Antibody mutations against a bacterial TfoX N-terminal domain-containing protein

Target sequence: MAYSENIAQRIRSSLEHLANVEEKKMFGSLAFMVNGKMCLTAGPKRMMCRIDPKLHEQEVRKIGCSTVVMRGRNYKGYIHVQEENLKQENDFEHWIELALDFNEQLTSKGK

Starting antibody Fv, numbered sequentially along each chain: VH: QVQLVQSGAEVKKPGASVKVSCKAFGYIFTNSYIHWVRQAPGQGLEWVGWISPYNGKTNYAQKFQGRVTMTRDTSISTAYMELSRLRSDDTAVYYCARMSIIKRGFDIWGQGTMVTVSS VL: DIQMTQSPSSVSASVGDRVTIACRASESIGRYLNWYQQRPGKAPQLLIYAASKLQSGVPSRFSGSGSGTDFTLTINSLQPEDFATYYCQQMYDKRSTFGGGTKLEIK

A model of the two together, with the target as the first chain:
Amino acid sequence: MAYSENIAQRIRSSLEHLANVEEKKMFGSLAFMVNGKMCLTAGPKRMMCRIDPKLHEQEVRKIGCSTVVMRGRNYKGYIHVQEENLKQENDFEHWIELALDFNEQLTSKGK
Amino acid sequence: QVQLVQSGAEVKKPGASVKVSCKAFGYIFTNSYIHWVRQAPGQGLEWVGWISPYNGKTNYAQKFQGRVTMTRDTSISTAYMELSRLRSDDTAVYYCARMSIIKRGFDIWGQGTMVTVSS
Amino acid sequence: DIQMTQSPSSVSASVGDRVTIACRASESIGRYLNWYQQRPGKAPQLLIYAASKLQSGVPSRFSGSGSGTDFTLTINSLQPEDFATYYCQQMYDKRSTFGGGTKLEIK
Repeated sequence: MAYSENIAQRIRSSLEHLANVEEKKMFGSLAFMVNGKMCLTAGPKRMMCRIDPKLHEQEVRKIGCSTVVMRGRNYKGYIHVQEENLKQENDFEHWIELALDFNEQLTSKGK
Repeated sequence: QVQLVQSGAEVKKPGASVKVSCKAFGYIFTNSYIHWVRQAPGQGLEWVGWISPYNGKTNYAQKFQGRVTMTRDTSISTAYMELSRLRSDDTAVYYCARMSIIKRGFDIWGQGTMVTVSS
Repeated sequence: DIQMTQSPSSVSASVGDRVTIACRASESIGRYLNWYQQRPGKAPQLLIYAASKLQSGVPSRFSGSGSGTDFTLTINSLQPEDFATYYCQQMYDKRSTFGGGTKLEIK
């Protein structure tokens, strides 16, 4: 239905040091575009993180994590993290760091 | 190869203005804030403010509000800091620094620009 | 603005010593605390970010700890190249602030 404003505000605060962040409303979520690439989304009771696909298998094993599935397809590198498993600051910061690291890989090709 | 290169030393009289440049190399200039930090001789680091090269928004330390103007020219990947109504206690080395996307810290610093304000 | 209080302002130590430097924030900054090393005549260099994470190329004898308002930088087994000035910095607020610095001198 509607995305969690608490998750959205936590993401927003974590990205405030970045020069180019755009928020785009999507059905049931709020996407955070960093330097033109999707990075994180706020959902109703979860956050979606776009991370390096090479790290997917090790990271998805964490409690409260699941692979994004759309129309029966698994999307490696796209992980849902349940809000209840983001209460610890270290856990939340971990996911932000992974998402920003991959975003930097995606957006630095213009060098 | 990522680096910030600043303009040369300046000597100014009280009441004048100074404009320091900071040219970025080796990364996409508009992706990261540029911060300015100064250091008076023998003193600590003092944050002056930041500019977004993407949209030109700025934020200044309260102490400098009304005297500092930060601008940028994206066509030459260069940020500027202008300080007006100079006083002798503005004598300092002025650094520009890049905000890291991942680390939320200044991972690249310019070499510094000495600004000397004397009669 | 958030004040950052660093102590001590200076410390004398010998090569091989263990040194601890403290930094206190006037309000909670979470883990948004950085440490910089500045050698004489040089620009500062990022040493530690997010309170405890080492910048690339920083030796493992450096470590950081803390969250909230109280933070420490620890240098184990000091080396000659470690004699420098160290600054903490908060990046919690849009208006960043630095601690006053700690000068580490050879005894």

All structures and binding effects described here are computed predictions, not measurements.

Light-chain R31 hydrogen-bonds to target N90 and forms a salt bridge with target E93. Would R31V hurt how the antibody sticks to the target?

Result: No, little effect is predicted, and the starting design remains the current lead. Valine still rests against E93, and light-chain Y32 gains a hydrogen bond to that glutamate, which may offset the lost polar contacts.

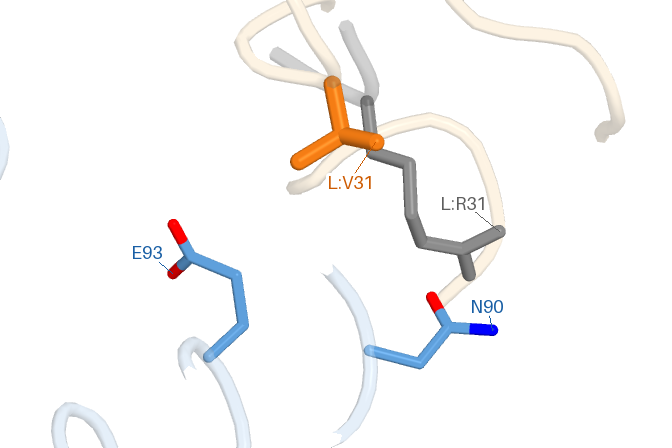
Light-chain R31V, with the old side chain gray, the new one orange, and target N90 and E93 blue. Dashes in these pictures mark polar contacts in a single prediction; the text goes by what most predictions agree on, which may be fewer bonds.

If that same arginine beside target N90 and E93 became leucine, light-chain R31L, would you expect a stronger or weaker binder?

Result: Neither; predicted binding is comparable, so the lead stays. Leucine only grazes target E89 and N90, while light-chain Y32 again bonds to E93. The arginine's charge appears dispensable.

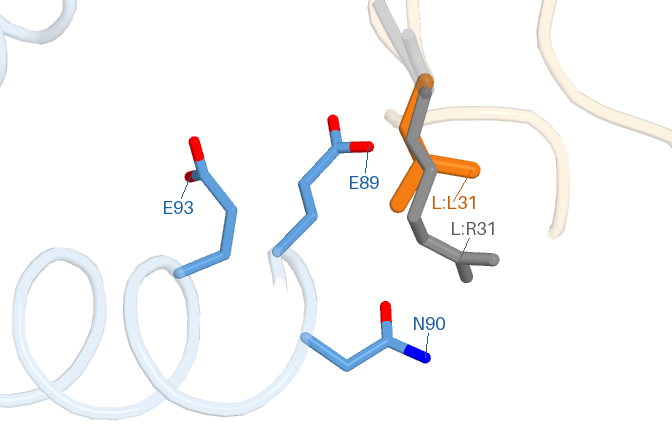
Light-chain R31L beside target E89, N90 and E93.

Heavy-chain M99, in CDR-H3, lies against target H17. What does M99S do to affinity?

Result: It sharply reduces predicted affinity, and methionine stays. The candidate cannot be placed reliably on the target, so its contacts are unknown. Serine may be too small and polar to cover the histidine ring.

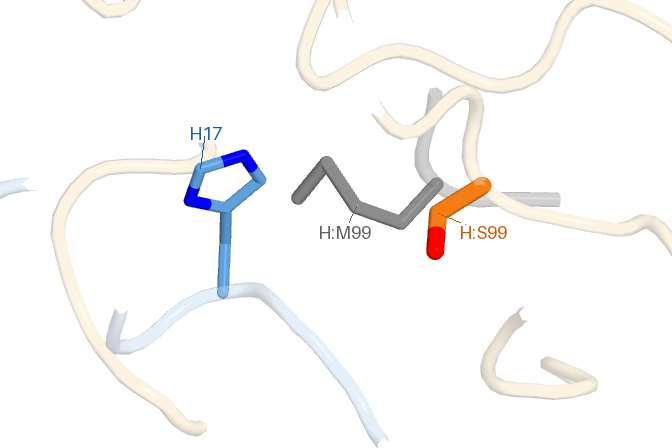
Heavy-chain M99S with target H17.

Heavy-chain Y33, in CDR-H1, contacts target H17, L18 and A19 and hydrogen-bonds to the L18 backbone. Is Y33I enhancing, neutral or detrimental for affinity?

Result: Strongly enhancing, by prediction, and this candidate becomes the current lead. Isoleucine keeps contact with L18 and A19. Heavy-chain N31 gains hydrogen bonds to target N35 and T107, as does heavy-chain S52 to target A19. A smaller nonpolar side chain probably lets these neighbors settle into place.

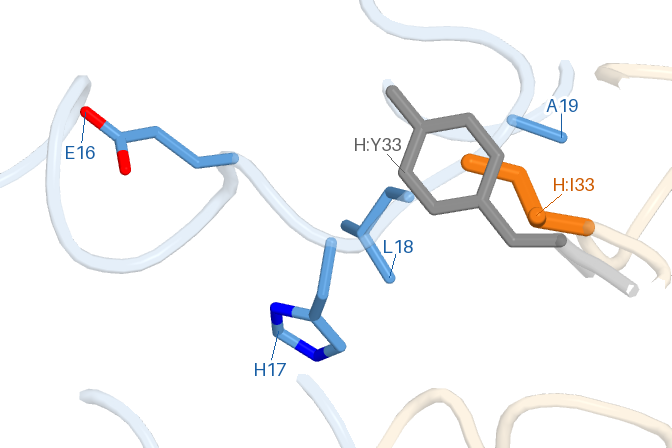
Heavy-chain Y33I beside target E16, H17, L18 and A19.

Would heavy-chain M99I, replacing the methionine against target H17, hurt binding?

Result: No, the prediction shows no real effect, and the lead is unchanged. Isoleucine also meets H17. Given serine's result, the position seems to need nonpolar bulk more than methionine itself.

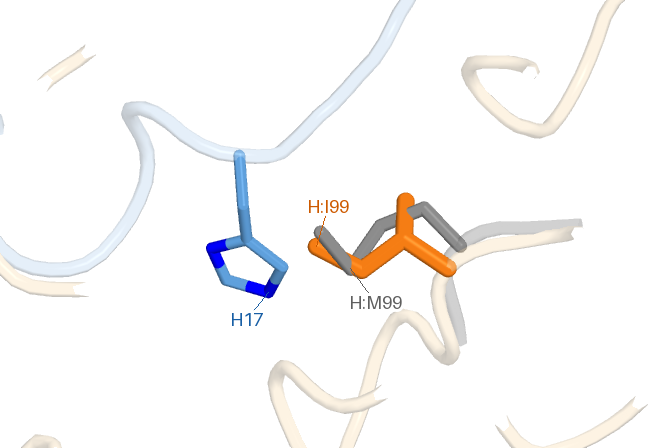
Heavy-chain M99I with target H17.

Heavy-chain N31 hydrogen-bonds to the backbone of target T107 and, through its own backbone, to target N35. Would N31D make a stronger or weaker binder?

Result: A much weaker one is predicted, so asparagine stays. Aspartate loses these bonds and only brushes target A19, N35 and T107. Its side chain cannot donate a hydrogen bond to a backbone carbonyl, which likely contributes.

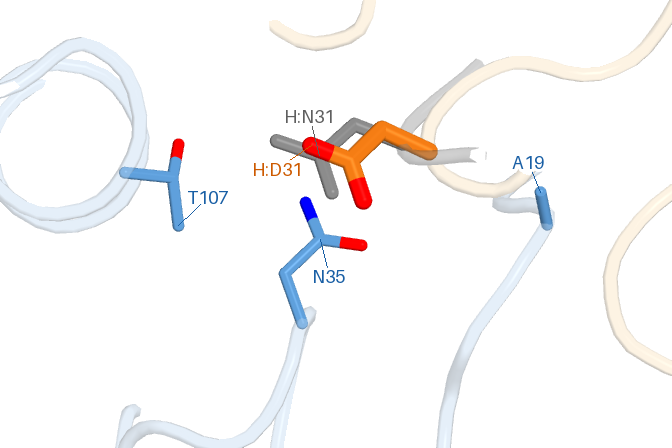
Heavy-chain N31D among target A19, N35 and T107.

Heavy-chain S32 makes only glancing contact with target A19. What does S32D do to affinity?

Result: It lowers computed affinity and is not kept. Aspartate touches A19 just as lightly, so contacts do not explain the drop. Placing a charge near the interface may be costly.

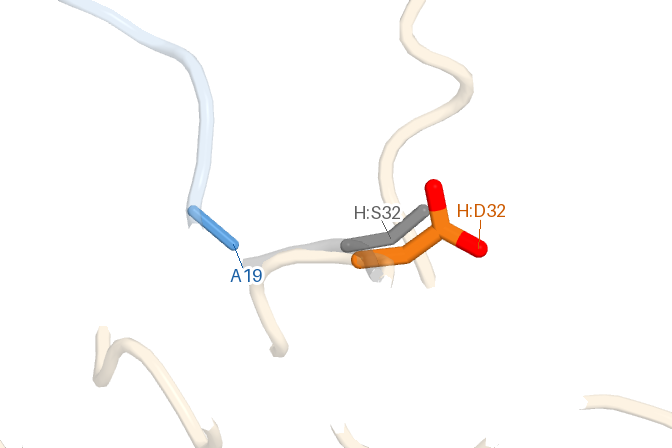
Heavy-chain S32D near target A19.

Heavy-chain I102, in CDR-H3, sits against D101 and E104 on a target helix. How would you classify I102S: enhancing, neutral or detrimental?

Result: Enhancing for predicted affinity, and this candidate takes the lead. Serine hydrogen-bonds to D101 and E104 and contacts target L100, while light-chain Y49 gains a hydrogen bond to target E97. A small hydroxyl-bearing residue plausibly suits this acidic patch better than a hydrocarbon, even though heavy-chain D107 now lies near the like-charged E104.

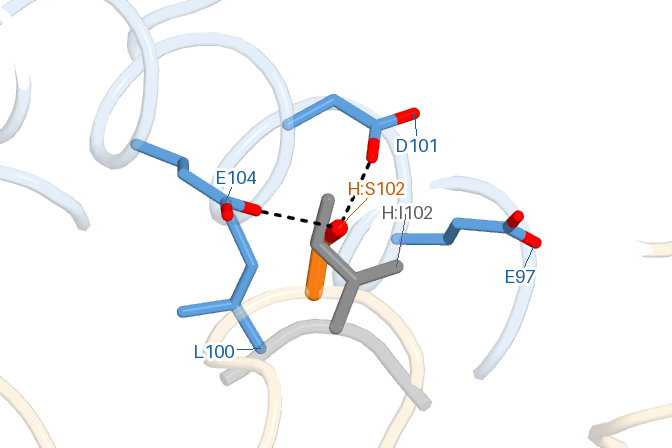
Heavy-chain I102S with target E97, L100, D101 and E104.

Light-chain Y32 skims target S14 in the current lead. Would Y32L loosen the antibody's hold?

Result: No, modelled binding is about the same, and tyrosine stays. Leucine makes no lasting target contact, suggesting that the ring contributes little in this lead.

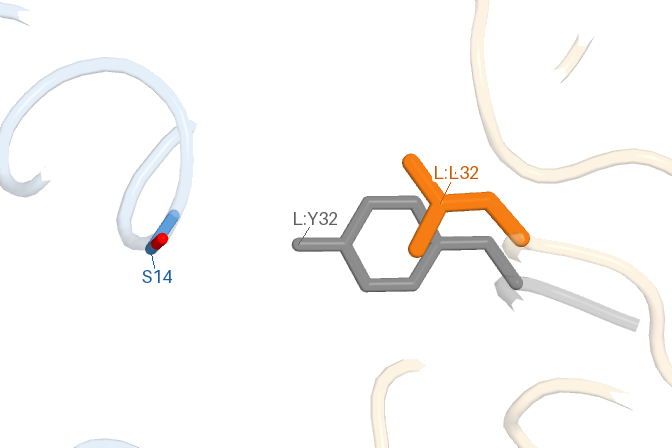
Light-chain Y32L near target S14.

Heavy-chain S52, in CDR-H2, hydrogen-bonds to the backbone of target A19. With S52N, would you call the binder stronger or weaker?

Result: Stronger, as modelled, and it becomes the current lead. Asparagine keeps the bond and also nestles against A19, while light-chain Y49 adds packing with target E97. The fuller fit may outweigh the loss of heavy-chain S102's bond to target E104.

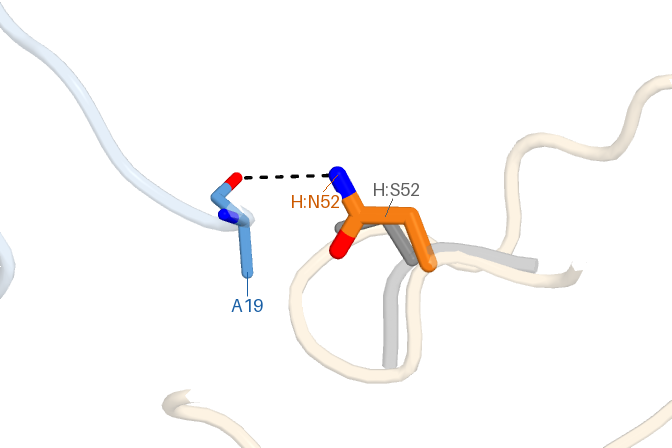
Heavy-chain S52N beside target A19.

Heavy-chain F106, in CDR-H3, has no persistent contact with the target. What does F106L do to affinity?

Result: It leaves predicted affinity essentially alone, and the lead stands. Leucine also stays clear of the target, and a new contact between heavy-chain I28 and target G110 brings no evident benefit.

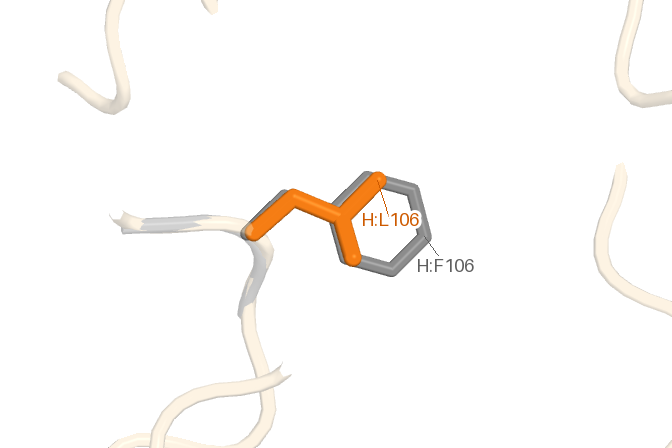
Heavy-chain F106L, with no target residue close enough to draw.

Heavy-chain N52 rests against target A19 and bonds to its backbone. Is N52M enhancing, neutral or detrimental?

Result: Severely detrimental to predicted binding, so asparagine stays. Methionine touches A19 without the hydrogen bond. CDR-H3 gains bonds to target E104 but loses those to target D101 and S13. Since serine and asparagine both bond to the A19 backbone, that polar link probably matters more than packing alone.

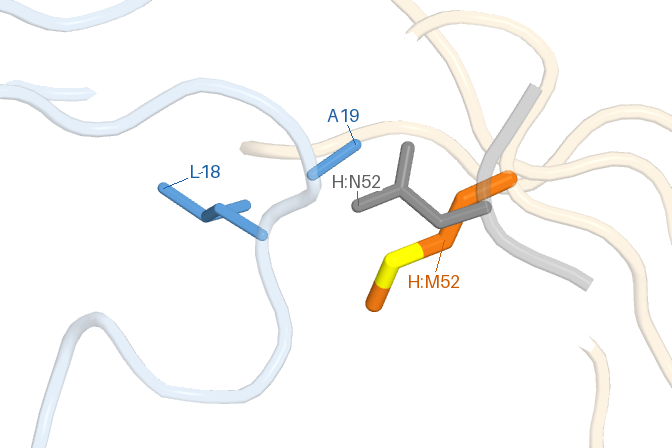
Heavy-chain N52M with target L18 and A19.

Heavy-chain I33 fits against target L18 and A19. Would I33F hurt binding?

Result: Yes, it is predicted to hurt, and isoleucine stays. Phenylalanine reaches the same residues, though light-chain R31 loses its packing against target E93. As tyrosine also fares worse than isoleucine, an aromatic ring may be too bulky here.

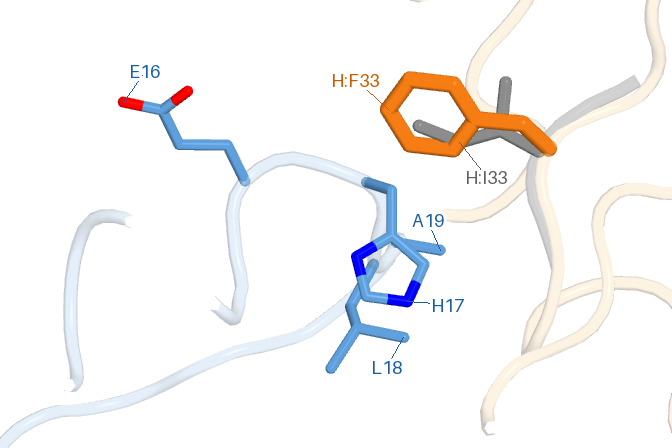
Heavy-chain I33F beside target E16, H17, L18 and A19.

Heavy-chain S32 still only brushes target A19. Would S32N give a stronger or weaker binder?

Result: Neither; computed binding is comparable, and serine stays. Asparagine also brushes A19, while heavy-chain I28 gains contact with target G110 and heavy-chain R104 loses its bond to target S13. Tolerance of this neutral amide suggests that aspartate's problem is charge rather than size.

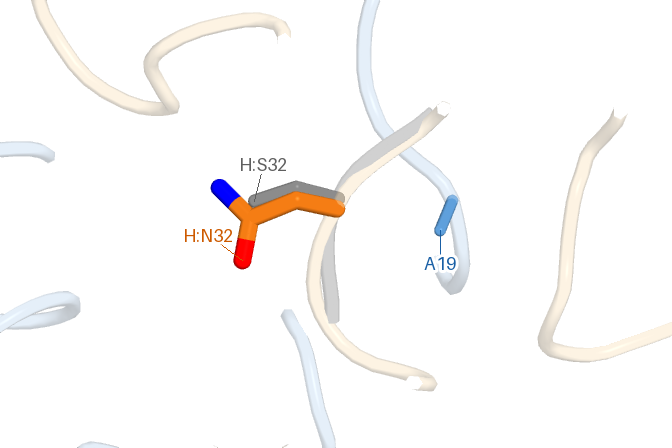
Heavy-chain S32N near target A19.

Light-chain Y49, a framework residue, leans on target E97 and hydrogen-bonds to it. What does Y49F do to affinity?

Result: It leaves expected affinity about where it is, and the lead holds. Lacking the hydroxyl, phenylalanine scarcely reaches E97, and light-chain R31 loses packing against target E93. These contacts appear to add little.

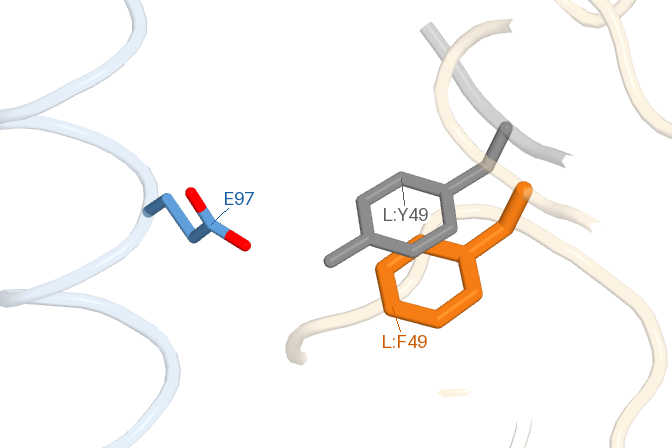
Light-chain Y49F with target E97.

Heavy-chain I33L rearranges the branching of the side chain against target L18 and A19. Is it enhancing, neutral or detrimental?

Result: Neutral, by prediction, so isoleucine stays. Leucine keeps contact with A19 but not L18, and heavy-chain Y54 loses its packing against A19. Either branched aliphatic shape seems adequate.

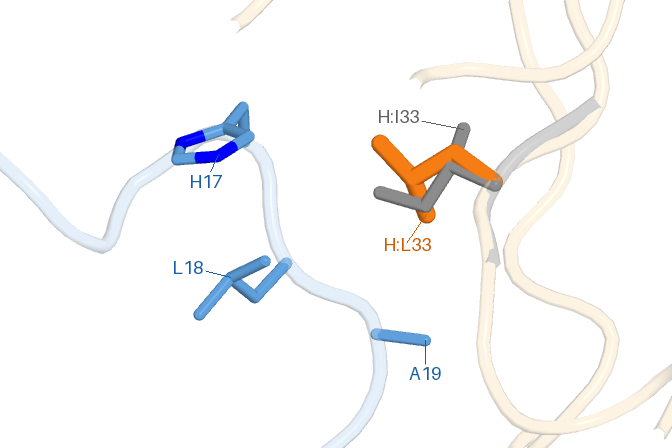
Heavy-chain I33L beside target H17, L18 and A19.

The best design overall carries heavy-chain Y33I, S52N and I102S. It is predicted to bind far better than the start, with a confidently modelled interface.

Final sequence: VH: QVQLVQSGAEVKKPGASVKVSCKAFGYIFTNSIIHWVRQAPGQGLEWVGWINPYNGKTNYAQKFQGRVTMTRDTSISTAYMELSRLRSDDTAVYYCARMSISKRGFDIWGQGTMVTVSS VL: DIQMTQSPSSVSASVGDRVTIACRASESIGRYLNWYQQRPGKAPQLLIYAASKLQSGVPSRFSGSGSGTDFTLTINSLQPEDFATYYCQQMYDKRSTFGGGTKLEIK

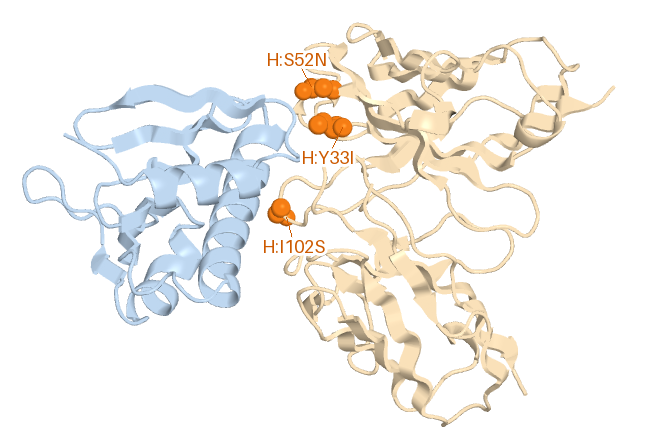
The final complex, with the target pale blue, the antibody pale orange and the mutated side chains as orange spheres.

What does this target want from a binder? Around the target loop from H17 to A19, the predictions favor aliphatic packing alongside hydrogen bonds to the backbone. That means isoleucine or leucine at heavy-chain 33, methionine or isoleucine at heavy-chain 99, and asparagine at heavy-chain 52. They also favor heavy-chain N31 for bonding to target N35 and T107, and a small polar serine at heavy-chain 102, facing the acidic helix. Heavy-chain I101 and R104 contact target H17 and its neighbors too, but their preferences are untested.

The predictions disfavor aromatic rings at heavy-chain 33, aspartate at heavy-chain 31 or 32, methionine at heavy-chain 52 and serine at heavy-chain 99. Light-chain 31, 32 and 49 tolerate the nonpolar replacements tried, so a modelled salt bridge or hydrogen bond does not by itself make a residue essential.